User: The target is the biotin carboxyl carrier protein of acetyl-CoA carboxylase: MPEIRSPLPGSFYRRPAPGQPPFKEVGDKVEPGDVIGLVEVMKSFNEIRADVAGTILSFAVEDEEPVMAGAVLVELEG

The starting design is an antibody Fv: VH: QVQLVQSGAEVKKPGSSVKVSCKASGGSFNYIAMHWVRQAPGQGLEWIGRIIALIDTTNYNQKFKGRATITADKSTSTAYMELSSLRSEDTAVYYCARRQPGIDGLLAYWGQGTLVTVSS VL: QIQLTQSPSSLSASVGDRVTITCSASSSVSLLYWYQQKPGKAPKAWIYYTSNLESGVPSRFSGSGSGTDYTLTISSLQPEDFATYYCQQAYKLPLTFGGGTKVEIK

Co-folded model of the target and the binder:
Amino acid sequence: MPEIRSPLPGSFYRRPAPGQPPFKEVGDKVEPGDVIGLVEVMKSFNEIRADVAGTILSFAVEDEEPVMAGAVLVELEG
Amino acid sequence: QVQLVQSGAEVKKPGSSVKVSCKASGGSFNYIAMHWVRQAPGQGLEWIGRIIALIDTTNYNQKFKGRATITADKSTSTAYMELSSLRSEDTAVYYCARRQPGIDGLLAYWGQGTLVTVSS
Amino acid sequence: QIQLTQSPSSLSASVGDRVTITCSASSSVSLLYWYQQKPGKAPKAWIYYTSNLESGVPSRFSGSGSGTDYTLTISSLQPEDFATYYCQQAYKLPLTFGGGTKVEIK
Repeated sequence: MPEIRSPLPGSFYRRPAPGQPPFKEVGDKVEPGDVIGLVEVMKSFNEIRADVAGTILSFAVEDEEPVMAGAVLVELEG
Repeated sequence: QVQLVQSGAEVKKPGSSVKVSCKASGGSFNYIAMHWVRQAPGQGLEWIGRIIALIDTTNYNQKFKGRATITADKSTSTAYMELSSLRSEDTAVYYCARRQPGIDGLLAYWGQGTLVTVSS
Repeated sequence: QIQLTQSPSSLSASVGDRVTITCSASSSVSLLYWYQQKPGKAPKAWIYYTSNLESGVPSRFSGSGSGTDYTLTISSLQPEDFATYYCQQAYKLPLTFGGGTKVEIK
């Protein structure tokens, strides 16, 4: 199954700011380059982009939950 | 296998405080949020808040802000919810709950519940 | 915060009946979650991401909906299905639940 993984350790966010809609939701199609979330490292927010096309099956992490480098963030239906 | 075991039932007087514990075994305690939900007798479910133990980050339902304090002890994999200034309408079963790894939003693992009765 | 209104609050049905429970959100929530609760027990996760059945949930259950309007359907009610069902959103904090729908034997 295709996955989108975090390249960095940090805190995960699905939306660009509080009160704004998420970048993507379960059921959305993504293309390479689409932003699917942010990872905050030392107060620096880093965009996480899809590197393959697919339809989002799940988000593995809630807002603010910590992730390690290599952690699965999103599972796709390829 | 994830198991959540809560402290026993409590009877409290109005104006006092209660602290309910929730000991987790199995799965990741530090990385996955622990939620607290209550249910008054004959009533529905009400979210109190959550804690992410690794980074000690909490989020509270505004209804309980100022009265609820959620904490965690990583060394014992135990979460706590303390509710102060108790009133009769705080009589409820209090649950800890944890989401399923790999699926956000779904509260898949629940403690057995702790009945807190507030009466004079 | 997002209010979830379940309808009906209770219903009586016979074994074999088709049952539909609705959950209406005060604003768009994209996805919905459902729980089954029997008396004296903690809620059990039942349906996630609107239409996905949890492991062990019988195929007579289904979920559907989008935006603000969602349903849980039981195609042929069985004795073990008599319980209270709650919807839940996790689109934004605070998490909120519907008021519940109690399904009783007729």

How does it sit on the target?

Expert: All structures and outcomes here are computed predictions, with nothing measured by experiment. Numbering runs sequentially along each chain, and binder residues are marked VH or VL.

VH faces an acidic stretch of the target. VH R50 forms salt bridges with target E62 and E64, and VH R99 with E65, while VH Y31, I52 and L54 gather around target P66. In CDR-H3, VH D104 pairs with target R14. VL lies against target R15, P22, E25, V26 and S58.

User: Might the VH I32H variant be expected to bind more poorly?

Expert: Yes, far poorer binding is expected. VH I32, in CDR-H1, only grazes target E65, and the histidine variant has no reliable placement. So faint a contact hardly explains the loss; the isoleucine may instead support its loop. The starting design remains the incumbent, the best so far, on which the next step builds.

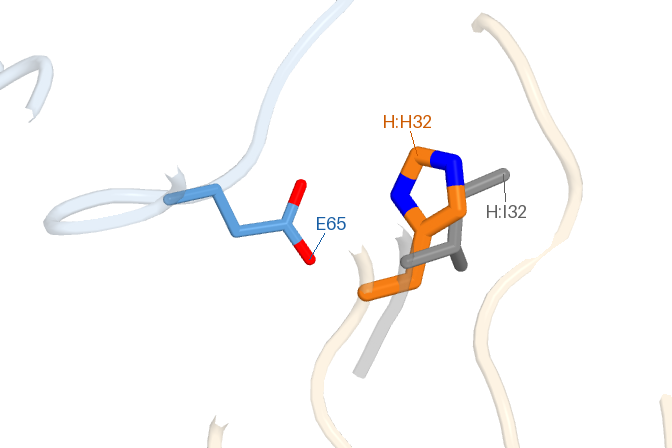
VH I32H beside target E65, with the old side chain gray, the new one orange and the target blue. These views use one predicted model apiece and draw its polar contacts as dashes; a bond that most other predictions lack is treated as absent in the text.

User: Does VH H35F with VH G102I strengthen the binder's hold?

Expert: No, predicted binding gets much weaker. VH H35 hydrogen-bonds to target E62, and VH G102 skims target S58, F59 and A60. With both replaced, the binding arrangement is uncertain. Phenylalanine cannot make that hydrogen bond, and isoleucine may crowd the loop, so either could be responsible. Neither is kept.

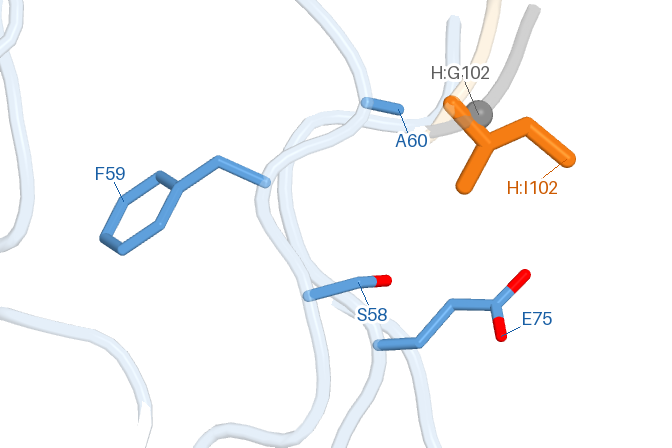
VH G102I, overlaid on the earlier design's pose, with target S58, F59, A60 and E75.

User: Does VL K92E cost us anything in binding?

Expert: No, it gains predicted binding. Lysine and glutamate alike only brush target R15 from CDR-L3, while VH R99 picks up contact with target V61. A negative charge plausibly suits the nearby arginine better than a positive one, although no salt bridge appears. This variant becomes the incumbent.

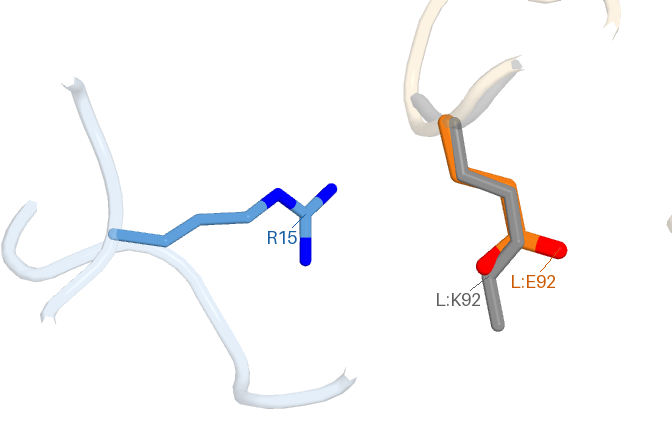
VL K92E beside target R15.

User: In your opinion, does VL S30R with VL L31Y push affinity up or down?

Expert: Down, and sharply, in the prediction. VL S30 hydrogen-bonds to target E25, and VL L31 rests against target V26. The variant cannot be placed with confidence. Arginine could in principle pair with glutamate, but one or both larger side chains may not fit. The incumbent stays.

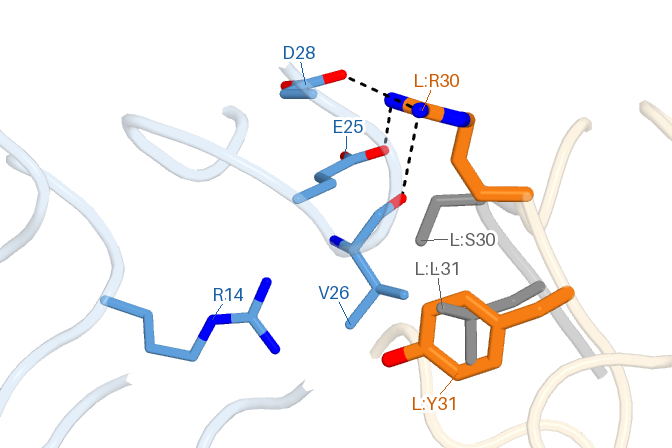
VL S30R and L31Y with target R14, E25, V26 and D28.

User: Should we expect VH I32F to bind more poorly?

Expert: Yes, much poorer binding is expected. The light touch of VH I32 on target E65 gives way to an uncertain complex. Phenylalanine is hydrophobic yet fares badly, as histidine does, which suggests that isoleucine's branched shape matters. The replacement is dropped.

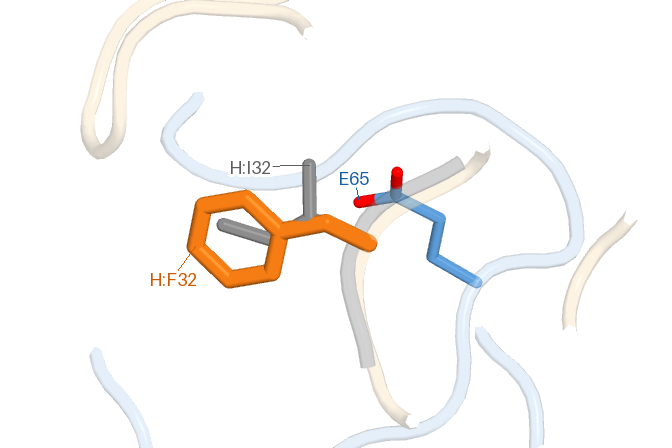
VH I32F beside target E65.

User: Does VH D104P tighten the hold on the target?

Expert: No, modelled binding gets far weaker. VH D104 makes a salt bridge with target R14, shares a backbone hydrogen bond with target F59, and lies against F59 and E62. No dependable pose emerges with proline, which lacks both the charge and a backbone NH and may also bend the loop. Aspartate stays.

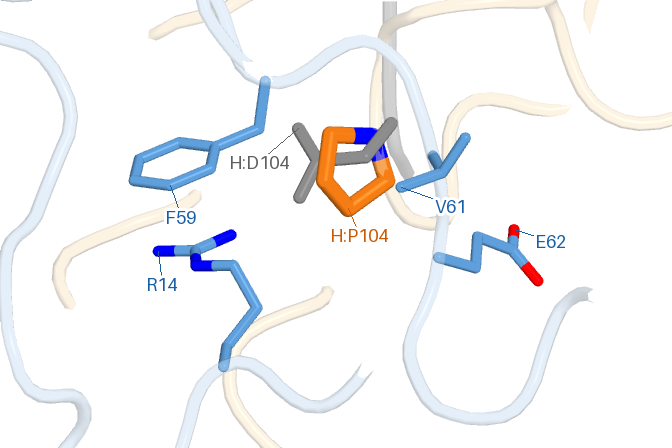
VH D104P, overlaid on the earlier design's pose, with target R14, F59, V61 and E62.

User: Is there a binding cost to VL Y91H?

Expert: Yes, a large loss is predicted. VL Y91 hydrogen-bonds through its backbone to target R15 and sits against target P22; the variant's contacts are unresolved. Histidine has the same backbone, so the likelier problem is its smaller, more polar ring beside the proline. The incumbent stands.

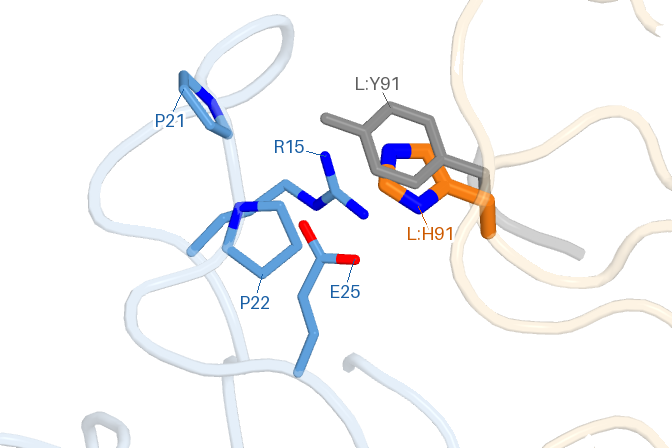
VL Y91H with target R15, P21, P22 and E25.

User: Which way does VH R99Y push affinity?

Expert: Far down, by the prediction. VH R99 forms a salt bridge with target E65, hydrogen-bonds to the backbone of target A60, and touches V61 and E62. The tyrosine variant finds no convincing position, probably because a neutral, rigid ring cannot replace a flexible cation on this acidic surface. Arginine is retained.

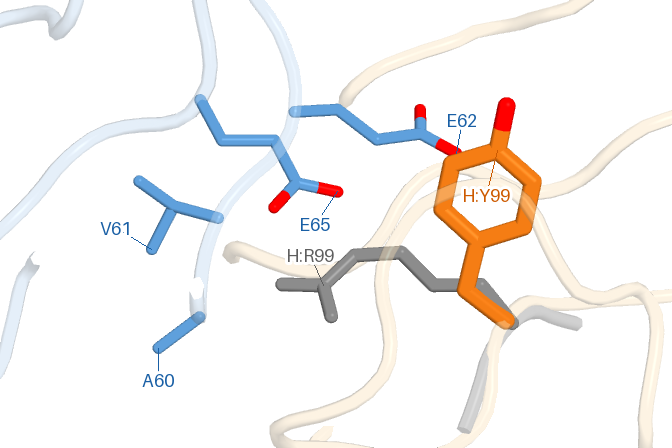
VH R99Y, overlaid on the earlier design's pose, with target A60, V61, E62 and E65.

User: Might VH I52Y with VH R99D bind more poorly?

Expert: Yes, it is expected to bind far more poorly. VH I52 lies across target E64, E65 and P66, and VH R99 pairs with that same E65. The variant has no trustworthy pose. Aspartate may repel the target's acids and tyrosine may be too bulky, but this step cannot separate the effects. Both are discarded.

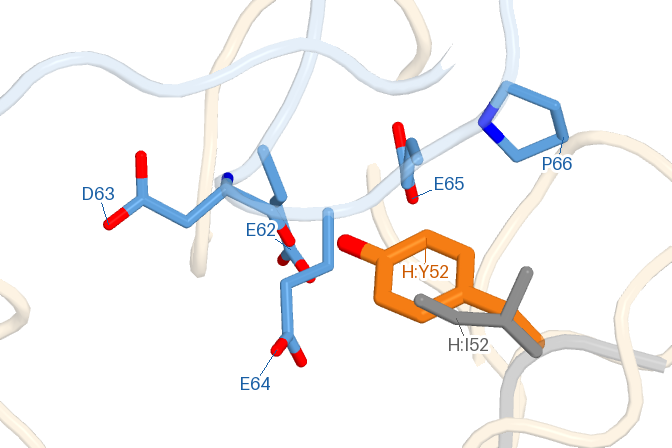
VH I52Y, overlaid on the earlier design's pose, with target E62 through P66.

User: Do VH I55K and VH G105K together strengthen binding?

Expert: No, predicted binding stays roughly where it was. VH I55 grazes target S11 and E64, whereas lysine there makes no lasting contact. VH G105 only brushes target E62; lysine there leans on it but brings positive charge near target R14.

Elsewhere, VH T57 meets target E64, and VH D104 meets target V61 while nearing the like-charged E62. VH I52 loses target P66, and VH R99 loses target V61. These changes may cancel out, and the incumbent stays.

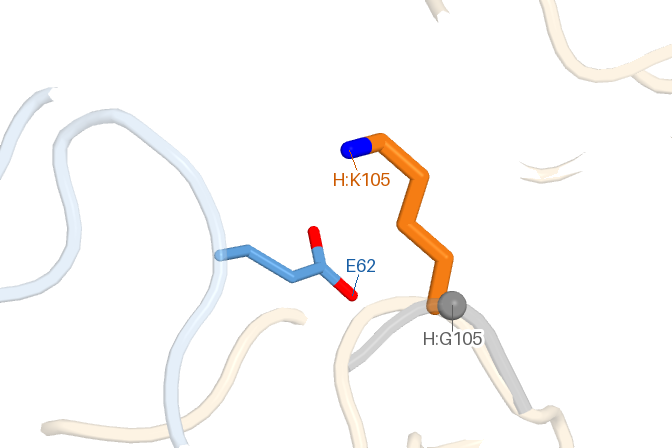
VH G105K beside target E62.

User: Does VH Y31N cost us any binding?

Expert: Yes, binding is predicted to fall. VH Y31 covers target P66 and M68, while asparagine reaches only P66. The broad aromatic ring seems better suited to this nonpolar patch than a short amide, and tyrosine is kept.

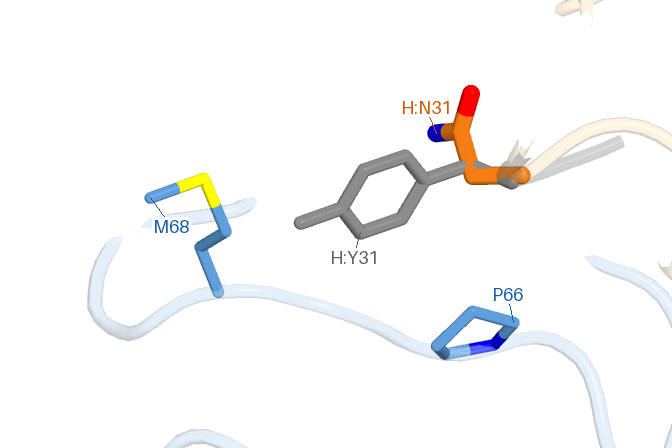
VH Y31N with target P66 and M68.

User: Would you say VH R50N moves affinity up or down?

Expert: Down, by a wide predicted margin. VH R50, in CDR-H2, bridges target E62 and E64 and hydrogen-bonds to the backbone of target D63. With asparagine, the complex is poorly defined. It presumably lacks the reach and charge to hold this acidic loop, and it is not carried forward.

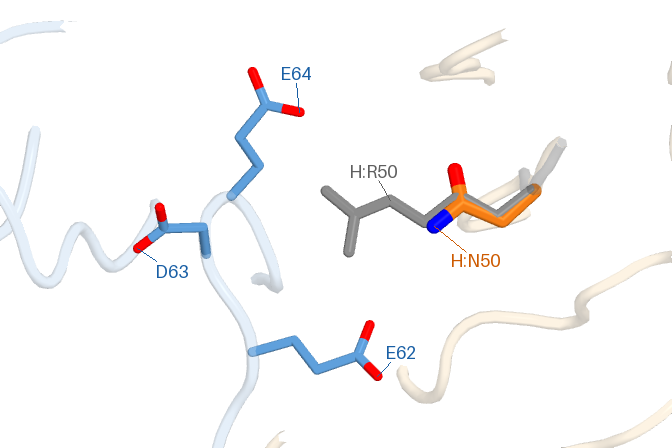
VH R50N, overlaid on the earlier design's pose, with target E62, D63 and E64.

User: Is VH D104F likely to bind more poorly?

Expert: Yes, far poorer binding is expected. The links from VH D104 to target R14 and F59 give way to no clear binding arrangement. Unlike proline, phenylalanine keeps the backbone NH, so the two results together point to a need for aspartate's charge or compact shape. The incumbent is unchanged.

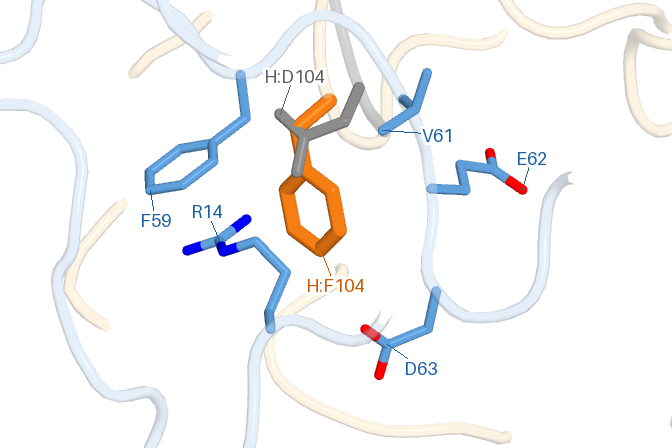
VH D104F, overlaid on the earlier design's pose, with target R14, F59, V61, E62 and D63.

User: Does VH I52V strengthen the binder's grip?

Expert: No, computed binding gets weaker. VH I52 spans target E64, E65 and P66, but valine retains only P66. Isoleucine's extra carbon apparently supplies the reach to lie against the glutamates, so isoleucine stays.

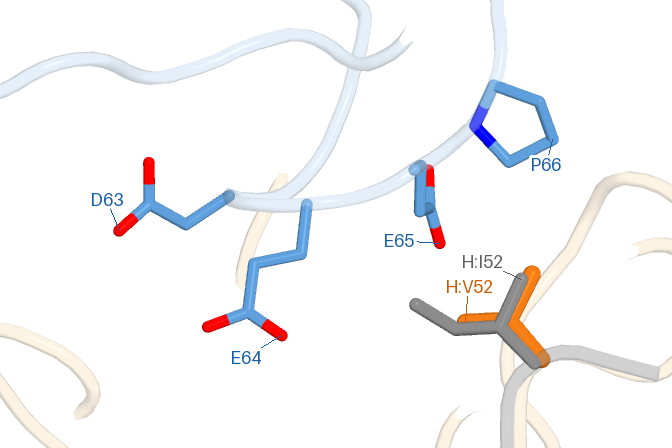
VH I52V with target D63, E64, E65 and P66.

User: Do we give up any binding with VH Y31R plus VL Y49G?

Expert: Yes, a great deal is lost in the prediction. VH Y31 covers target P66 and M68, while VL Y49 rests on target V26 and S58 and hydrogen-bonds to the backbone of F59. The variant cannot be reliably positioned. Losing either ring could undermine packing, and the share of each is unknown. Both tyrosines remain.

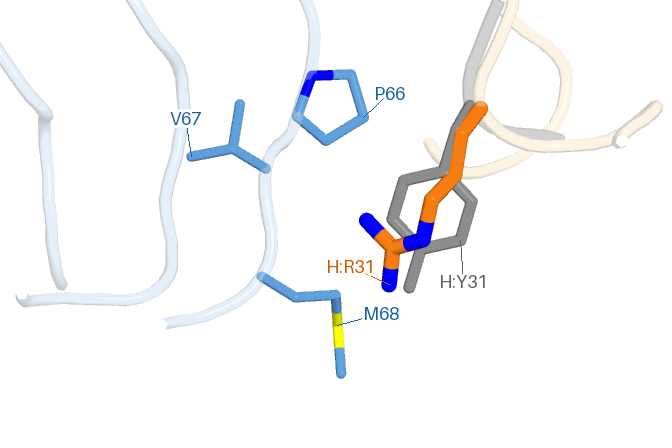
VH Y31R with target P66, V67 and M68.

User: Does VH I55Y send affinity up or down?

Expert: Up, according to the prediction. VH I55 grazes target S11 and E64, and tyrosine makes no persistent target contact, so the benefit looks indirect. VH T57 now touches target E64, VH R99 gains a salt bridge with target E62, and VH G102 forms a backbone hydrogen bond with target A60. VH H35 loses its bond to target E62, and VH R99 its contact with target V61. The ring may shift how the loops settle. This is the new incumbent.

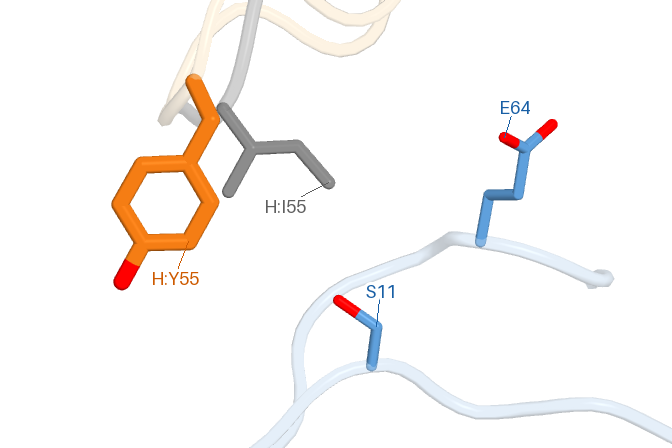
VH I55Y with target S11 and E64.

User: Might VH P101E with VH L106P be expected to bind more poorly?

Expert: No; it is predicted to bind better. Neither CDR-H3 position steadily touches the target, before or after. However, VH I103 now lies against target S58 and shares a backbone hydrogen bond with target A60, and VH H35 regains its bond to target E62. VH T57 and N59 lose their contacts with target E64, and VH R99 its bond to target A60.

Removing one proline and adding another may reshape the loop to fit along the target's backbone, though neither replacement can be credited alone. Both join the incumbent.

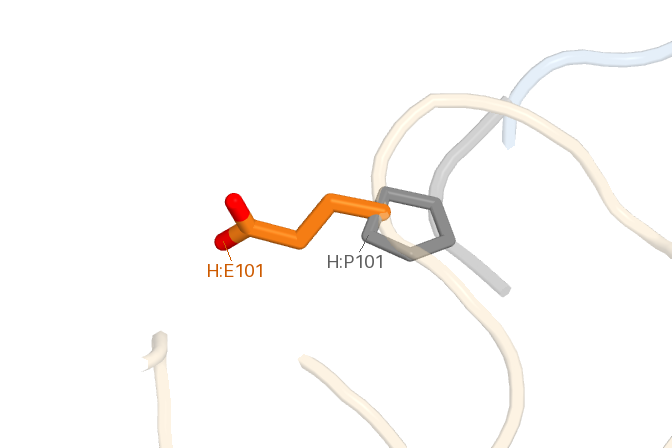
VH P101E, with no target residue close enough to be drawn.

User: On this incumbent, does VH I32F strengthen binding?

Expert: No, predicted binding again gets much weaker. Both side chains only skim target E65. VH I103 loses its backbone bond to target A60, while VH R99 regains one to that residue. This exchange does not readily explain so large a drop; the ring may disturb packing within VH. The replacement is set aside.

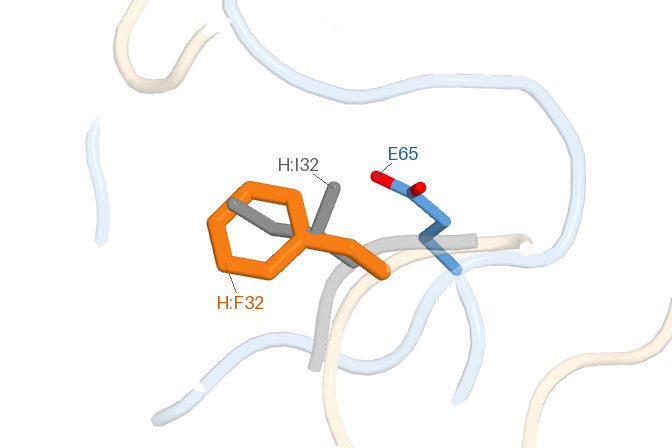
VH I32F near target E65.

User: Which design is best overall?

Expert: The design carrying VL K92E with VH I55Y, P101E and L106P is predicted to bind far better than the start, and its interface is modelled with confidence: VH: QVQLVQSGAEVKKPGSSVKVSCKASGGSFNYIAMHWVRQAPGQGLEWIGRIIALYDTTNYNQKFKGRATITADKSTSTAYMELSSLRSEDTAVYYCARRQEGIDGPLAYWGQGTLVTVSS VL: QIQLTQSPSSLSASVGDRVTITCSASSSVSLLYWYQQKPGKAPKAWIYYTSNLESGVPSRFSGSGSGTDYTLTISSLQPEDFATYYCQQAYELPLTFGGGTKVEIK

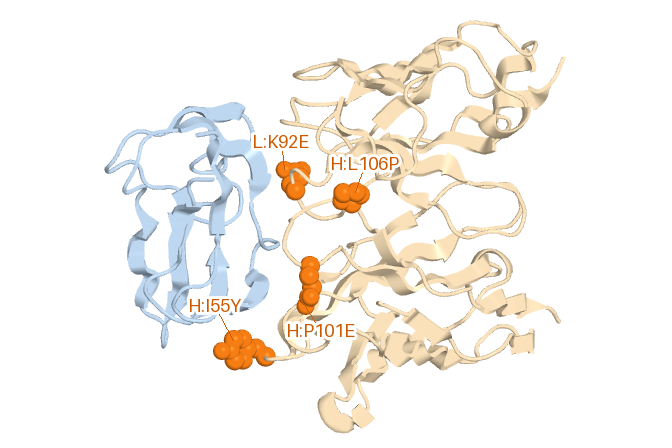
The whole final complex, with the target pale blue, the binder pale orange and side chains that differ from the start as orange spheres.

User: What does this target want from a binder?

Expert: The predictions favor matched charges at the center: arginines at VH 50 and 99 for target E62, E64 and E65, and aspartate at VH 104 for target R14. Around these, they favor tyrosine at VH 31 over target P66 and M68, isoleucine at VH 52 across target E64 to P66, and tyrosine at VL 91 against target P22. VH H35 and VL S30, L31 and Y49 also line the interface, though they are only tested in paired replacements.

Predicted gains come from positions with little or no direct contact: glutamate at VL 92 near target R15, tyrosine at VH 55, and VH E101 with P106, a pair accompanied by a new backbone bond to target A60.

The predictions argue against removing the central charges, shrinking the packing side chains, enlarging VL 30 and 31 together, or putting a ring at VH 32, where isoleucine is preferred despite scarcely meeting the target.